Interviewer: The target is the Activator of Hsp90 ATPase homologue 1/2-like C-terminal domain-containing protein from Asticcacaulis.

Target sequence: MTRHVTPHTMIITRDLKFAPSVVFKAWADPVAKANWFSGPPDWEAEPHRLDFRVGGEEYSAGGPKGGPMHIMRGVIHEIVPPETGEARIISSFTMHVDETILTVSLATIEFVATATGTKMTLTEQLVFLDGCDHIADREHGTKAMLDMMEAYLSRQ

Starting minibinder: MSEKNLTKEEKVELLMDEYIEKVIKELLDELEKNGGKMSKEEIKELVLKYLERILKAYVFFFYFF

Folding the sequences together gives this model.
Amino acid sequence: MTRHVTPHTMIITRDLKFAPSVVFKAWADPVAKANWFSGPPDWEAEPHRLDFRVGGEEYSAGGPKGGPMHIMRGVIHEIVPPETGEARIISSFTMHVDETILTVSLATIEFVATATGTKMTLTEQLVFLDGCDHIADREHGTKAMLDMMEAYLSRQ
Amino acid sequence: MSEKNLTKEEKVELLMDEYIEKVIKELLDELEKNGGKMSKEEIKELVLKYLERILKAYVFFFYFF
């Protein structure tokens, strides 16, 4: 086993045609987040949990039946709600496959009002552990996750 | 090659390939069963629904990986 740590920073910006409070709620409301941040319906999953407060925890787990379980565990560090100006959420989280930790992340999500909706910026700083440095895959997967959020918003 | 000799990355790719094949087969089976009764827009919506399953799997295999 080769021990190694690979740091990375990614920044993803989306121009969304929804008001900042609407976009923010997709992240803040446990019912909303559980809807769009979920695996396929035919997979095994544990109930998504989100305690949306500073110090609150988030948990998501899912995987194909009979296959490995993919697990995220997070903690919220800062919440600036849209009622007080430009909104922001800062959280840290780990990603696991079964009992093996693969990455540790700090994520900052910013919500800025625009003439047509919201400019949302996700800045994620992370470390990949022990040869799990699939940077392009993680970036593509993160963009796919945000596509799921946008699809959810469009259905509301 | 034995699954015991696969890296974690190779195992995830194999699982993803297997899932894609399953979803495609299910879509084709449903189209064969019901597609003649569906409008072009209904077929498009069905295809997008099945592709969303693949996208969700992709997120869990690669965002969580």

Designer: All structures and binding effects discussed here are computed predictions, not measurements.

Interviewer: The first step makes L15Y in the binder's first helix and K56R in its second. What happens?

Designer: The pair is predicted to strengthen binding and gives us the working design. Leu15 touches only the target's Pro68, whereas Tyr15 also lies along Pro64, Gly66 and Gly67 and hydrogen-bonds to the Gly66 backbone. Arg56 keeps lysine's contacts, including a hydrogen bond to target Ser38, and adds bonds to the backbone of Asn35 and Ser38. Both seem to exploit exposed loop backbone, though neither can be credited separately.

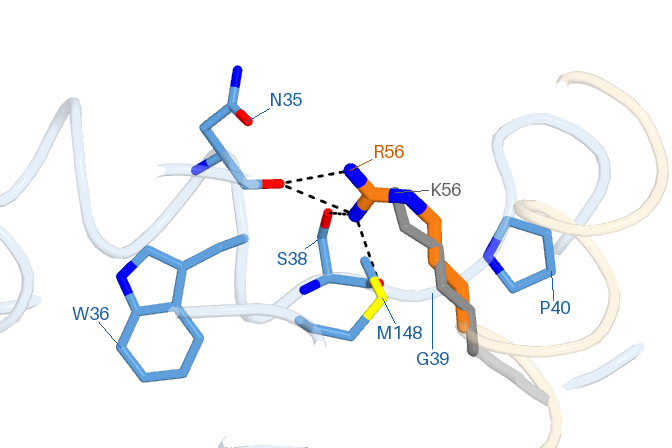
K56R near target Asn35, Ser38 and Met148, with the old side chain gray, the new one orange and target residues blue. In every panel, a dashed line is a polar contact in that particular model; some don't hold up in repeat predictions, and the text doesn't count them.

Interviewer: What about A57T with Y58L, in the second helix?

Designer: The modelled interaction gets much weaker, so both are dropped. Ala57 sits against the target's Pro40 and Trp43, and Tyr58 against its His140 and Ala144. The mutant cannot be placed reliably, so I can only suggest that branched threonine crowds a tight spot or leucine fits less well than the ring.

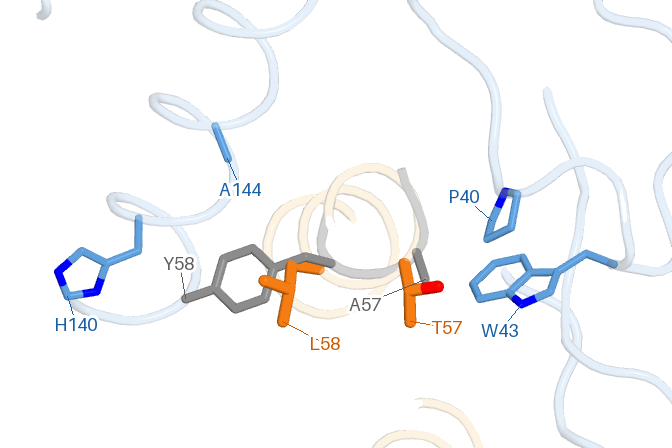
A57T and Y58L with target Pro40, Trp43, His140 and Ala144.

Interviewer: And Y63N, at the end of that helix?

Designer: It is predicted to weaken binding, and tyrosine stays. The ring nestles among the target's Phe37, Phe93, Met95 and Met145. Asparagine hydrogen-bonds to target Thr142 but reaches none of those hydrophobic residues, apparently a poor exchange.

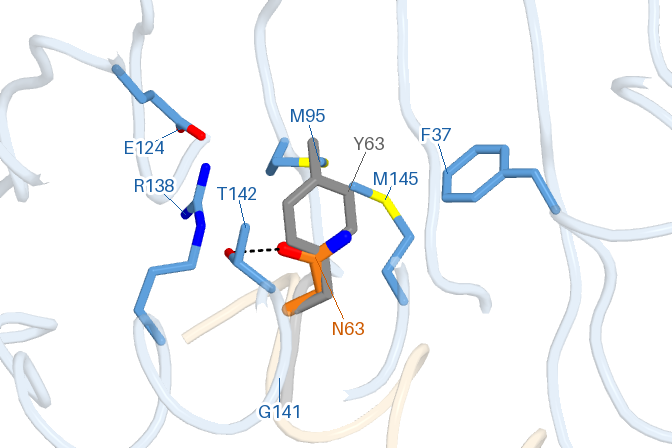
Y63N among target Phe37, Met95, Thr142 and Met145.

Interviewer: How do E52M, L55Y, F60Y and F62Y fare together on the same helix?

Designer: Predicted binding weakens, and none is kept. Beforehand, Glu52 grazes target Met148 and Arg155, Leu55 meets Met148, and Phe62 meets Asp137. Binder Phe60 fits against Ser38, Gly39, Trp43 and Gly62 of the target, where an added hydroxyl might be awkward. Without a dependable model of the mutant complex, the blame stays unassigned.

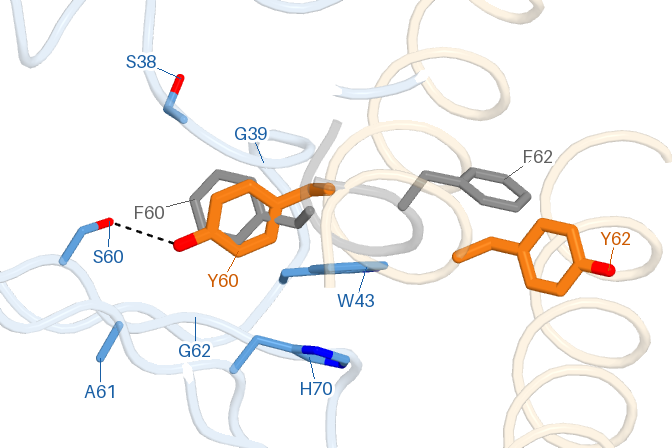
F60Y and F62Y, with target Ser38, Trp43, Gly62 and His70.

Interviewer: What does F61W do, between those phenylalanines?

Designer: The modelled interaction is about as strong as before, so Phe61 remains. Tryptophan gives up phenylalanine's contacts with target Trp43 and Pro64 and finds no steady partner. New contacts may compensate: the binder's Met16 reaches Trp43, and its Lys11 and Val12 reach target Pro68.

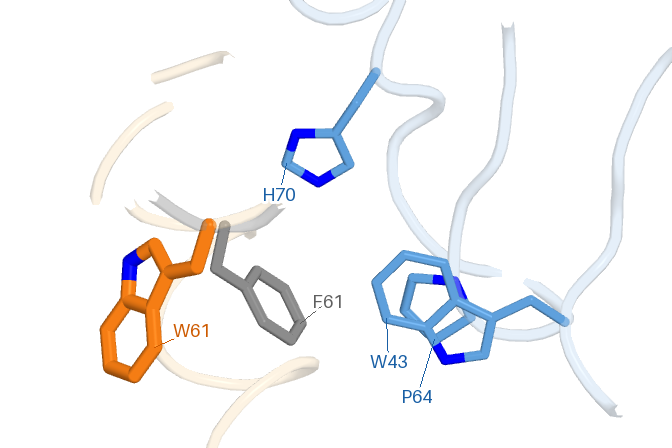
F61W beside target Trp43, Pro64 and His70.

Interviewer: And K8F, in the first helix?

Designer: This mutation is predicted to weaken binding and is set aside. Lys8 rests against target Val97 and Thr100, while phenylalanine meets Val97 and Leu102. The binder's Val12 loses target His70 and Val97, and its Tyr15 loses Pro64, suggesting that the bulky ring shifts the helix.

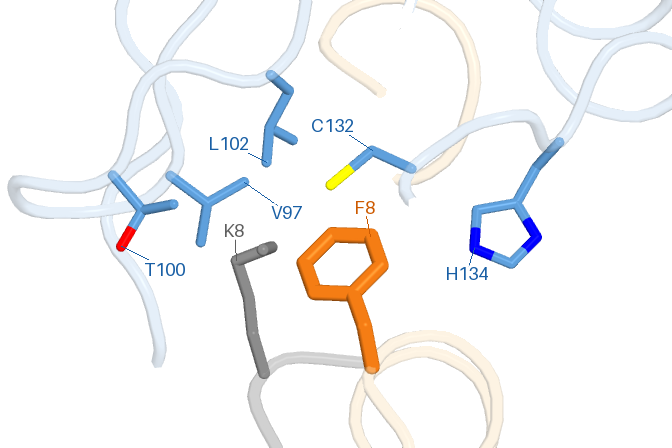
K8F near target Val97, Thr100 and Leu102.

Interviewer: The next step combines E9S, Y19R, R53I and F64M, spanning both helices and the tail. What is the result?

Designer: Binding is predicted to weaken sharply, and all are discarded. In the working design, Glu9 touches target His134, Tyr19 hydrogen-bonds to target Asp42, and Arg53 forms a salt bridge with that same aspartate. Binder Phe64 sits among the target's Phe37, His70, Met72 and Met95. Disturbing several anchors together may be the trouble, but the mutant has no trustworthy placement to confirm it.

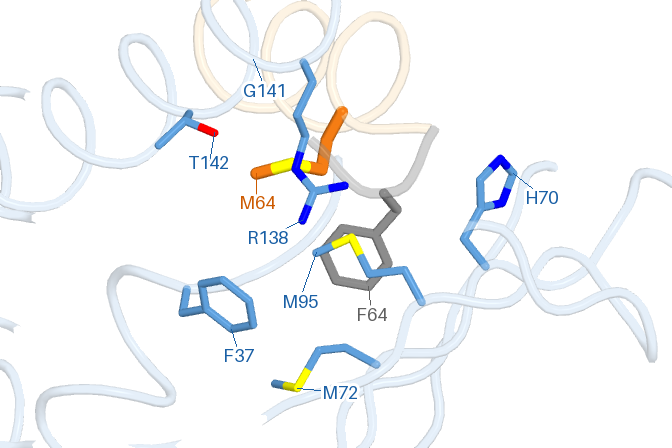
F64M with target Phe37, His70, Met72 and Met95.

Interviewer: What about F65Q, at the binder's C-terminus?

Designer: The modelled interaction gets stronger, and Gln65 joins the working design. Phe65 leans on target His134, whereas Gln65 makes backbone hydrogen bonds with target Thr103 and Arg138. The binder's Phe64 also gains a backbone bond to target His70. A polar end residue may let the tail's main chain settle more favorably.

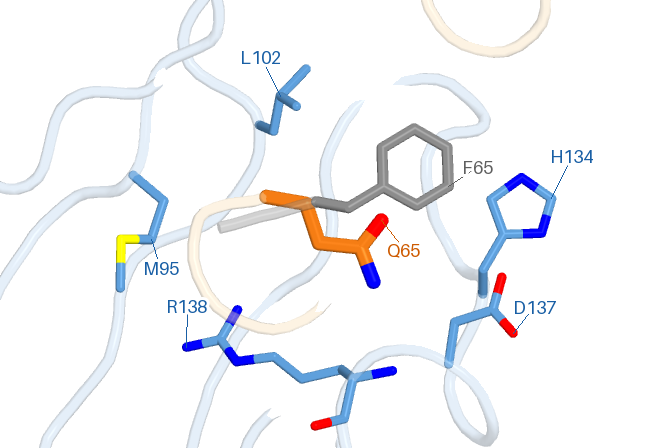
F65Q near target His134, Asp137 and Arg138.

Interviewer: Back in the second helix, how does R53H do?

Designer: It weakens predicted binding, so arginine stays. Histidine still touches target Pro40 and adds Pro41, but the salt bridge to Asp42 disappears. Being shorter and mostly uncharged, it is probably a poor partner for that acid.

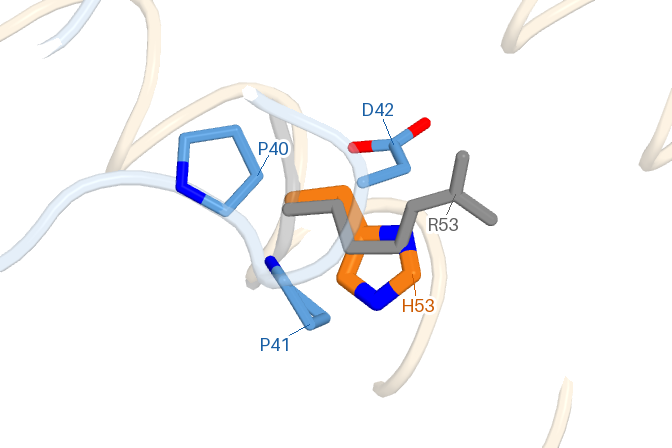
R53H beside target Pro40, Pro41 and Asp42.

Interviewer: And R53P together with L55F?

Designer: The modelled interaction gets far weaker, and neither is kept. Proline also forfeits the bridge to target Asp42, and binder Tyr63 loses its backbone bond to target Arg138. Position 55 only brushes target Met148 with either side chain. Proline's tendency to distort helices could explain the larger loss, though this step doesn't isolate it.

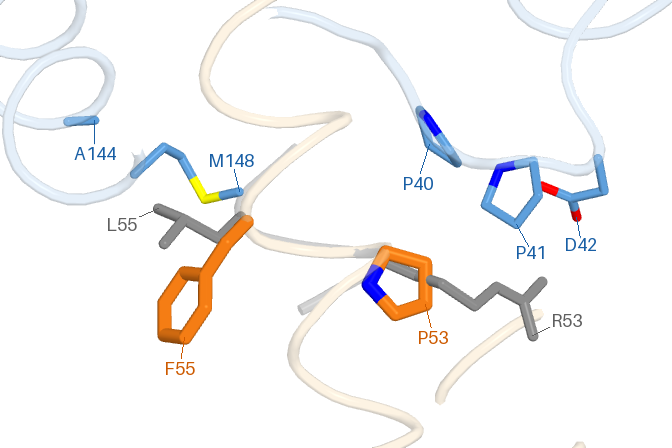
R53P and L55F with target Pro40, Asp42 and Met148.

Interviewer: What comes of K8P, E52D, Y58E and F64L together?

Designer: They are predicted to strengthen binding, and all enter the working design. Pro8 keeps the contacts with target Val97 and Thr100, and sits at the start of a helix, where proline is easily accommodated. Asp52 remains marginal, and Glu58 only skims target His140, giving up tyrosine's contact with Ala144. Leu64 retains target Phe37, His70, Met72 and Met95. Elsewhere, binder Lys11 gains a salt bridge to target Asp98, and binder Arg56 recovers a hydrogen bond to Ser38 that lapses with F65Q. The benefit may be indirect, since the mutated residues' own contacts don't explain it.

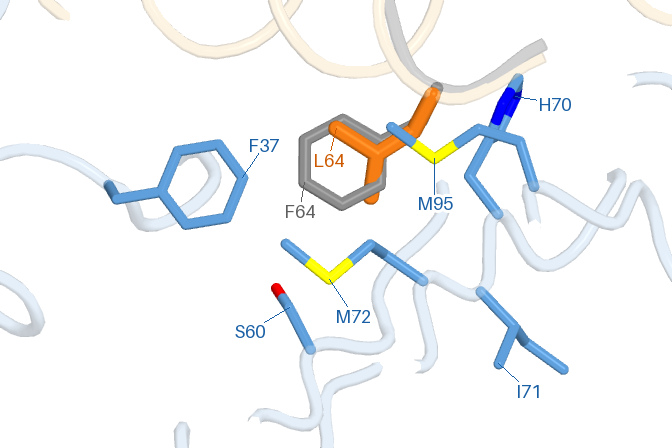
F64L among target Phe37, His70, Met72 and Met95.

Interviewer: What happens with K11Y, in the first helix?

Designer: Predicted binding gets weaker, so Lys11 is retained. Tyrosine keeps the contact with target Pro68 and hydrogen-bonds to His70, but cannot form the salt bridge to Asp98. Binder Pro8 also leaves target Val97 and Thr100. The charge pair seems worth more than the ring's new contacts.

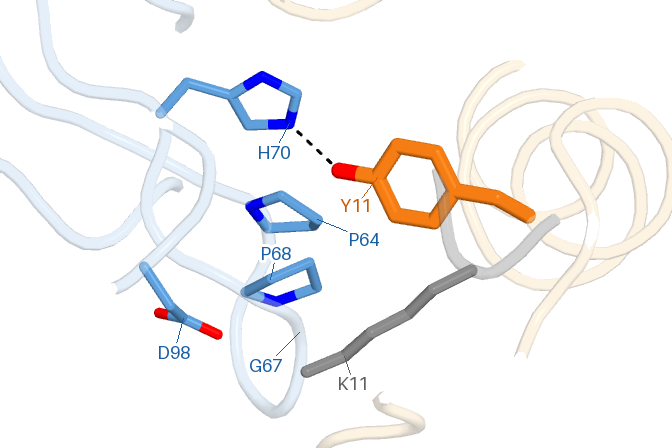
K11Y near target Pro68, His70 and Asp98.

Interviewer: And R56L, in the second helix?

Designer: It is predicted to weaken binding greatly and is rejected. Leucine still lies against target Gly39, Pro40 and Met148, but the hydrogen bonds to Asn35 and Ser38 vanish. Those bonds apparently outweigh any repulsion between Arg56 and the target's nearby Arg155.

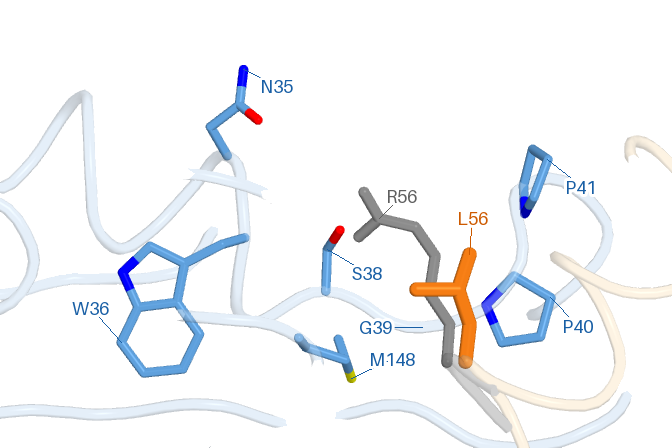
R56L with target Asn35, Ser38, Pro40 and Met148.

Interviewer: How about V47I with F62Y, along that helix?

Designer: Predicted binding is essentially unchanged, and the working design stays as it is. Position 47 has no lasting contact with the target in either form, and Tyr62 rests against target Asp137 and His140 just as phenylalanine does.

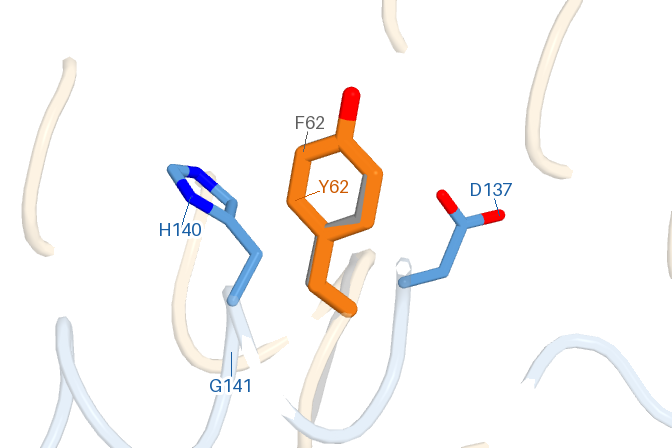
F62Y beside target Asp137, His140 and Gly141.

Interviewer: Suppose F62Y comes with T7N, in the loop before the first helix?

Designer: The modelled interaction again holds level, and neither is adopted. Neither residue at position 7 engages the target steadily, and the ring at 62 keeps its partners. Target His134 loses its contact with binder Glu9 but gains a backbone bond with Gln65, perhaps an even trade.

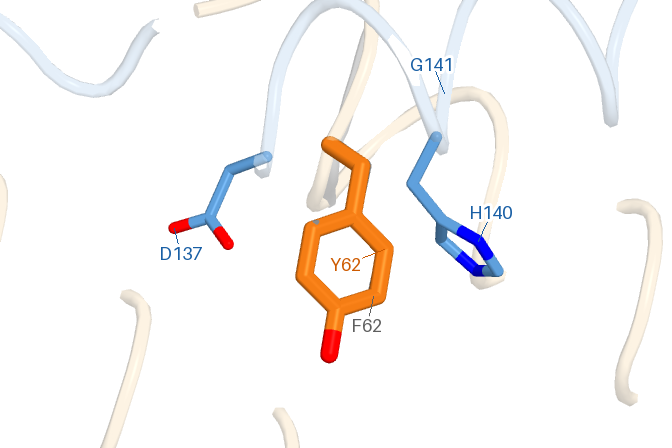
F62Y with Asp137, His140 and Gly141 of the target.

Interviewer: What does R56I give?

Designer: A much weaker modelled interaction, so Arg56 stays. Like leucine, isoleucine preserves the contacts with target Gly39, Pro40 and Met148 while losing the hydrogen bonds to Asn35 and Ser38. Together, these mutations suggest that hydrophobic contact is insufficient here without a long hydrogen-bond donor.

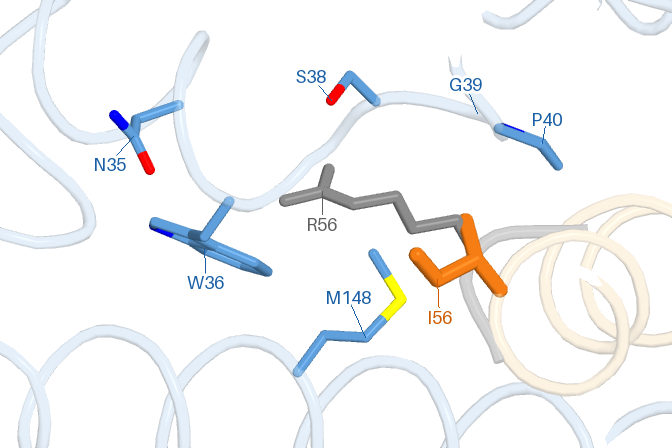
R56I near target Asn35, Ser38, Gly39 and Met148.

Interviewer: And E13D, in the first helix?

Designer: It makes no appreciable difference to predicted binding and isn't carried forward. The side chain shortens but keeps its charge, and neither version has a steady partner on the target.

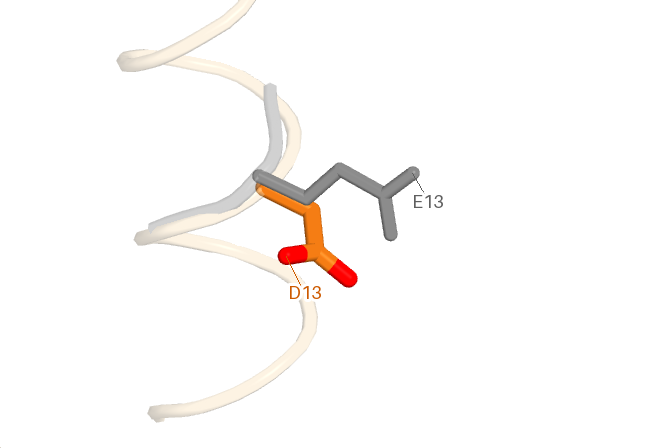
E13D, with no target residue close enough to be drawn.

Interviewer: What about F62Y by itself?

Designer: Binding is predicted to stay about the same, and Phe62 remains. Either ring contacts target Asp137 and His140, and the hydroxyl adds no hydrogen bond. This hints that the earlier loss with E52M, L55Y and F60Y comes from among those mutations, although the background differs.

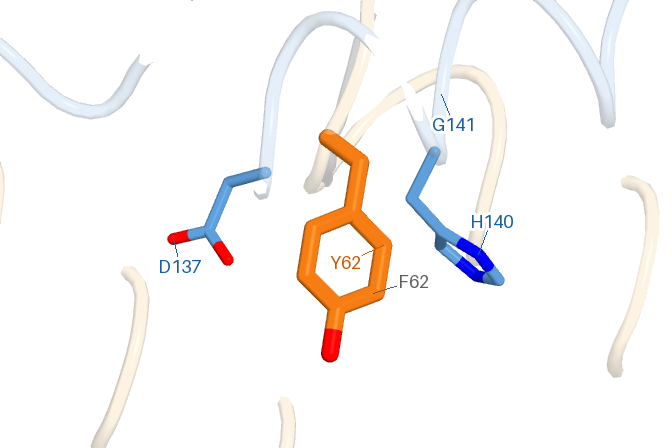
F62Y alongside target Asp137, His140 and Gly141.

Interviewer: Which design is best overall?

Designer: The one carrying K8P, L15Y, E52D, K56R, Y58E, F64L and F65Q. It is predicted to bind far more strongly than the start, with a confidently modelled interface.

Final sequence: MSEKNLTPEEKVELYMDEYIEKVIKELLDELEKNGGKMSKEEIKELVLKYLDRILRAEVFFFYLQ

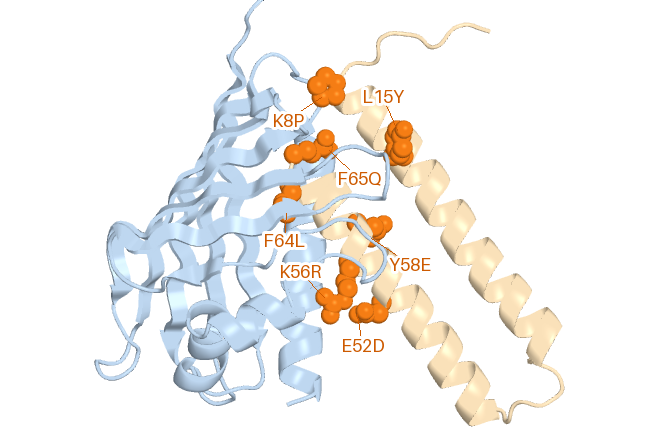
The final complex, with the target pale blue, the binder pale orange and side chains that differ from the start as orange spheres.

Interviewer: So what does this target want from a binder?

Designer: The predictions favor a hydrophobic core with specific polar contacts around it. At the core, binder position 63 needs a large ring against the target's Phe37, Phe93, Met95 and Met145. The binder's Val59, Phe60 and Leu64 extend that surface, and its Ala57 and Phe61 meet target Trp43, though their individual contributions are less certain.

Around the core, the models favor arginine at 56 for hydrogen bonds to target Asn35 and Ser38, and positive charges at 53 and 11 facing target Asp42 and Asp98. The binder's Tyr19 and Lys22 also engage Asp42, and its Tyr15 follows the target loop from Pro64 to Pro68. At 65, glutamine is preferred to phenylalanine, with the tail held by backbone hydrogen bonds.

The predictions argue against aliphatic residues at 56, a small polar residue at 63, phenylalanine at 8, sacrificing the salt bridges at 11 or 53, and probably proline within the second helix. Conservative changes at 7, 13 and 47, or a hydroxyl at 62, are expected to make little difference.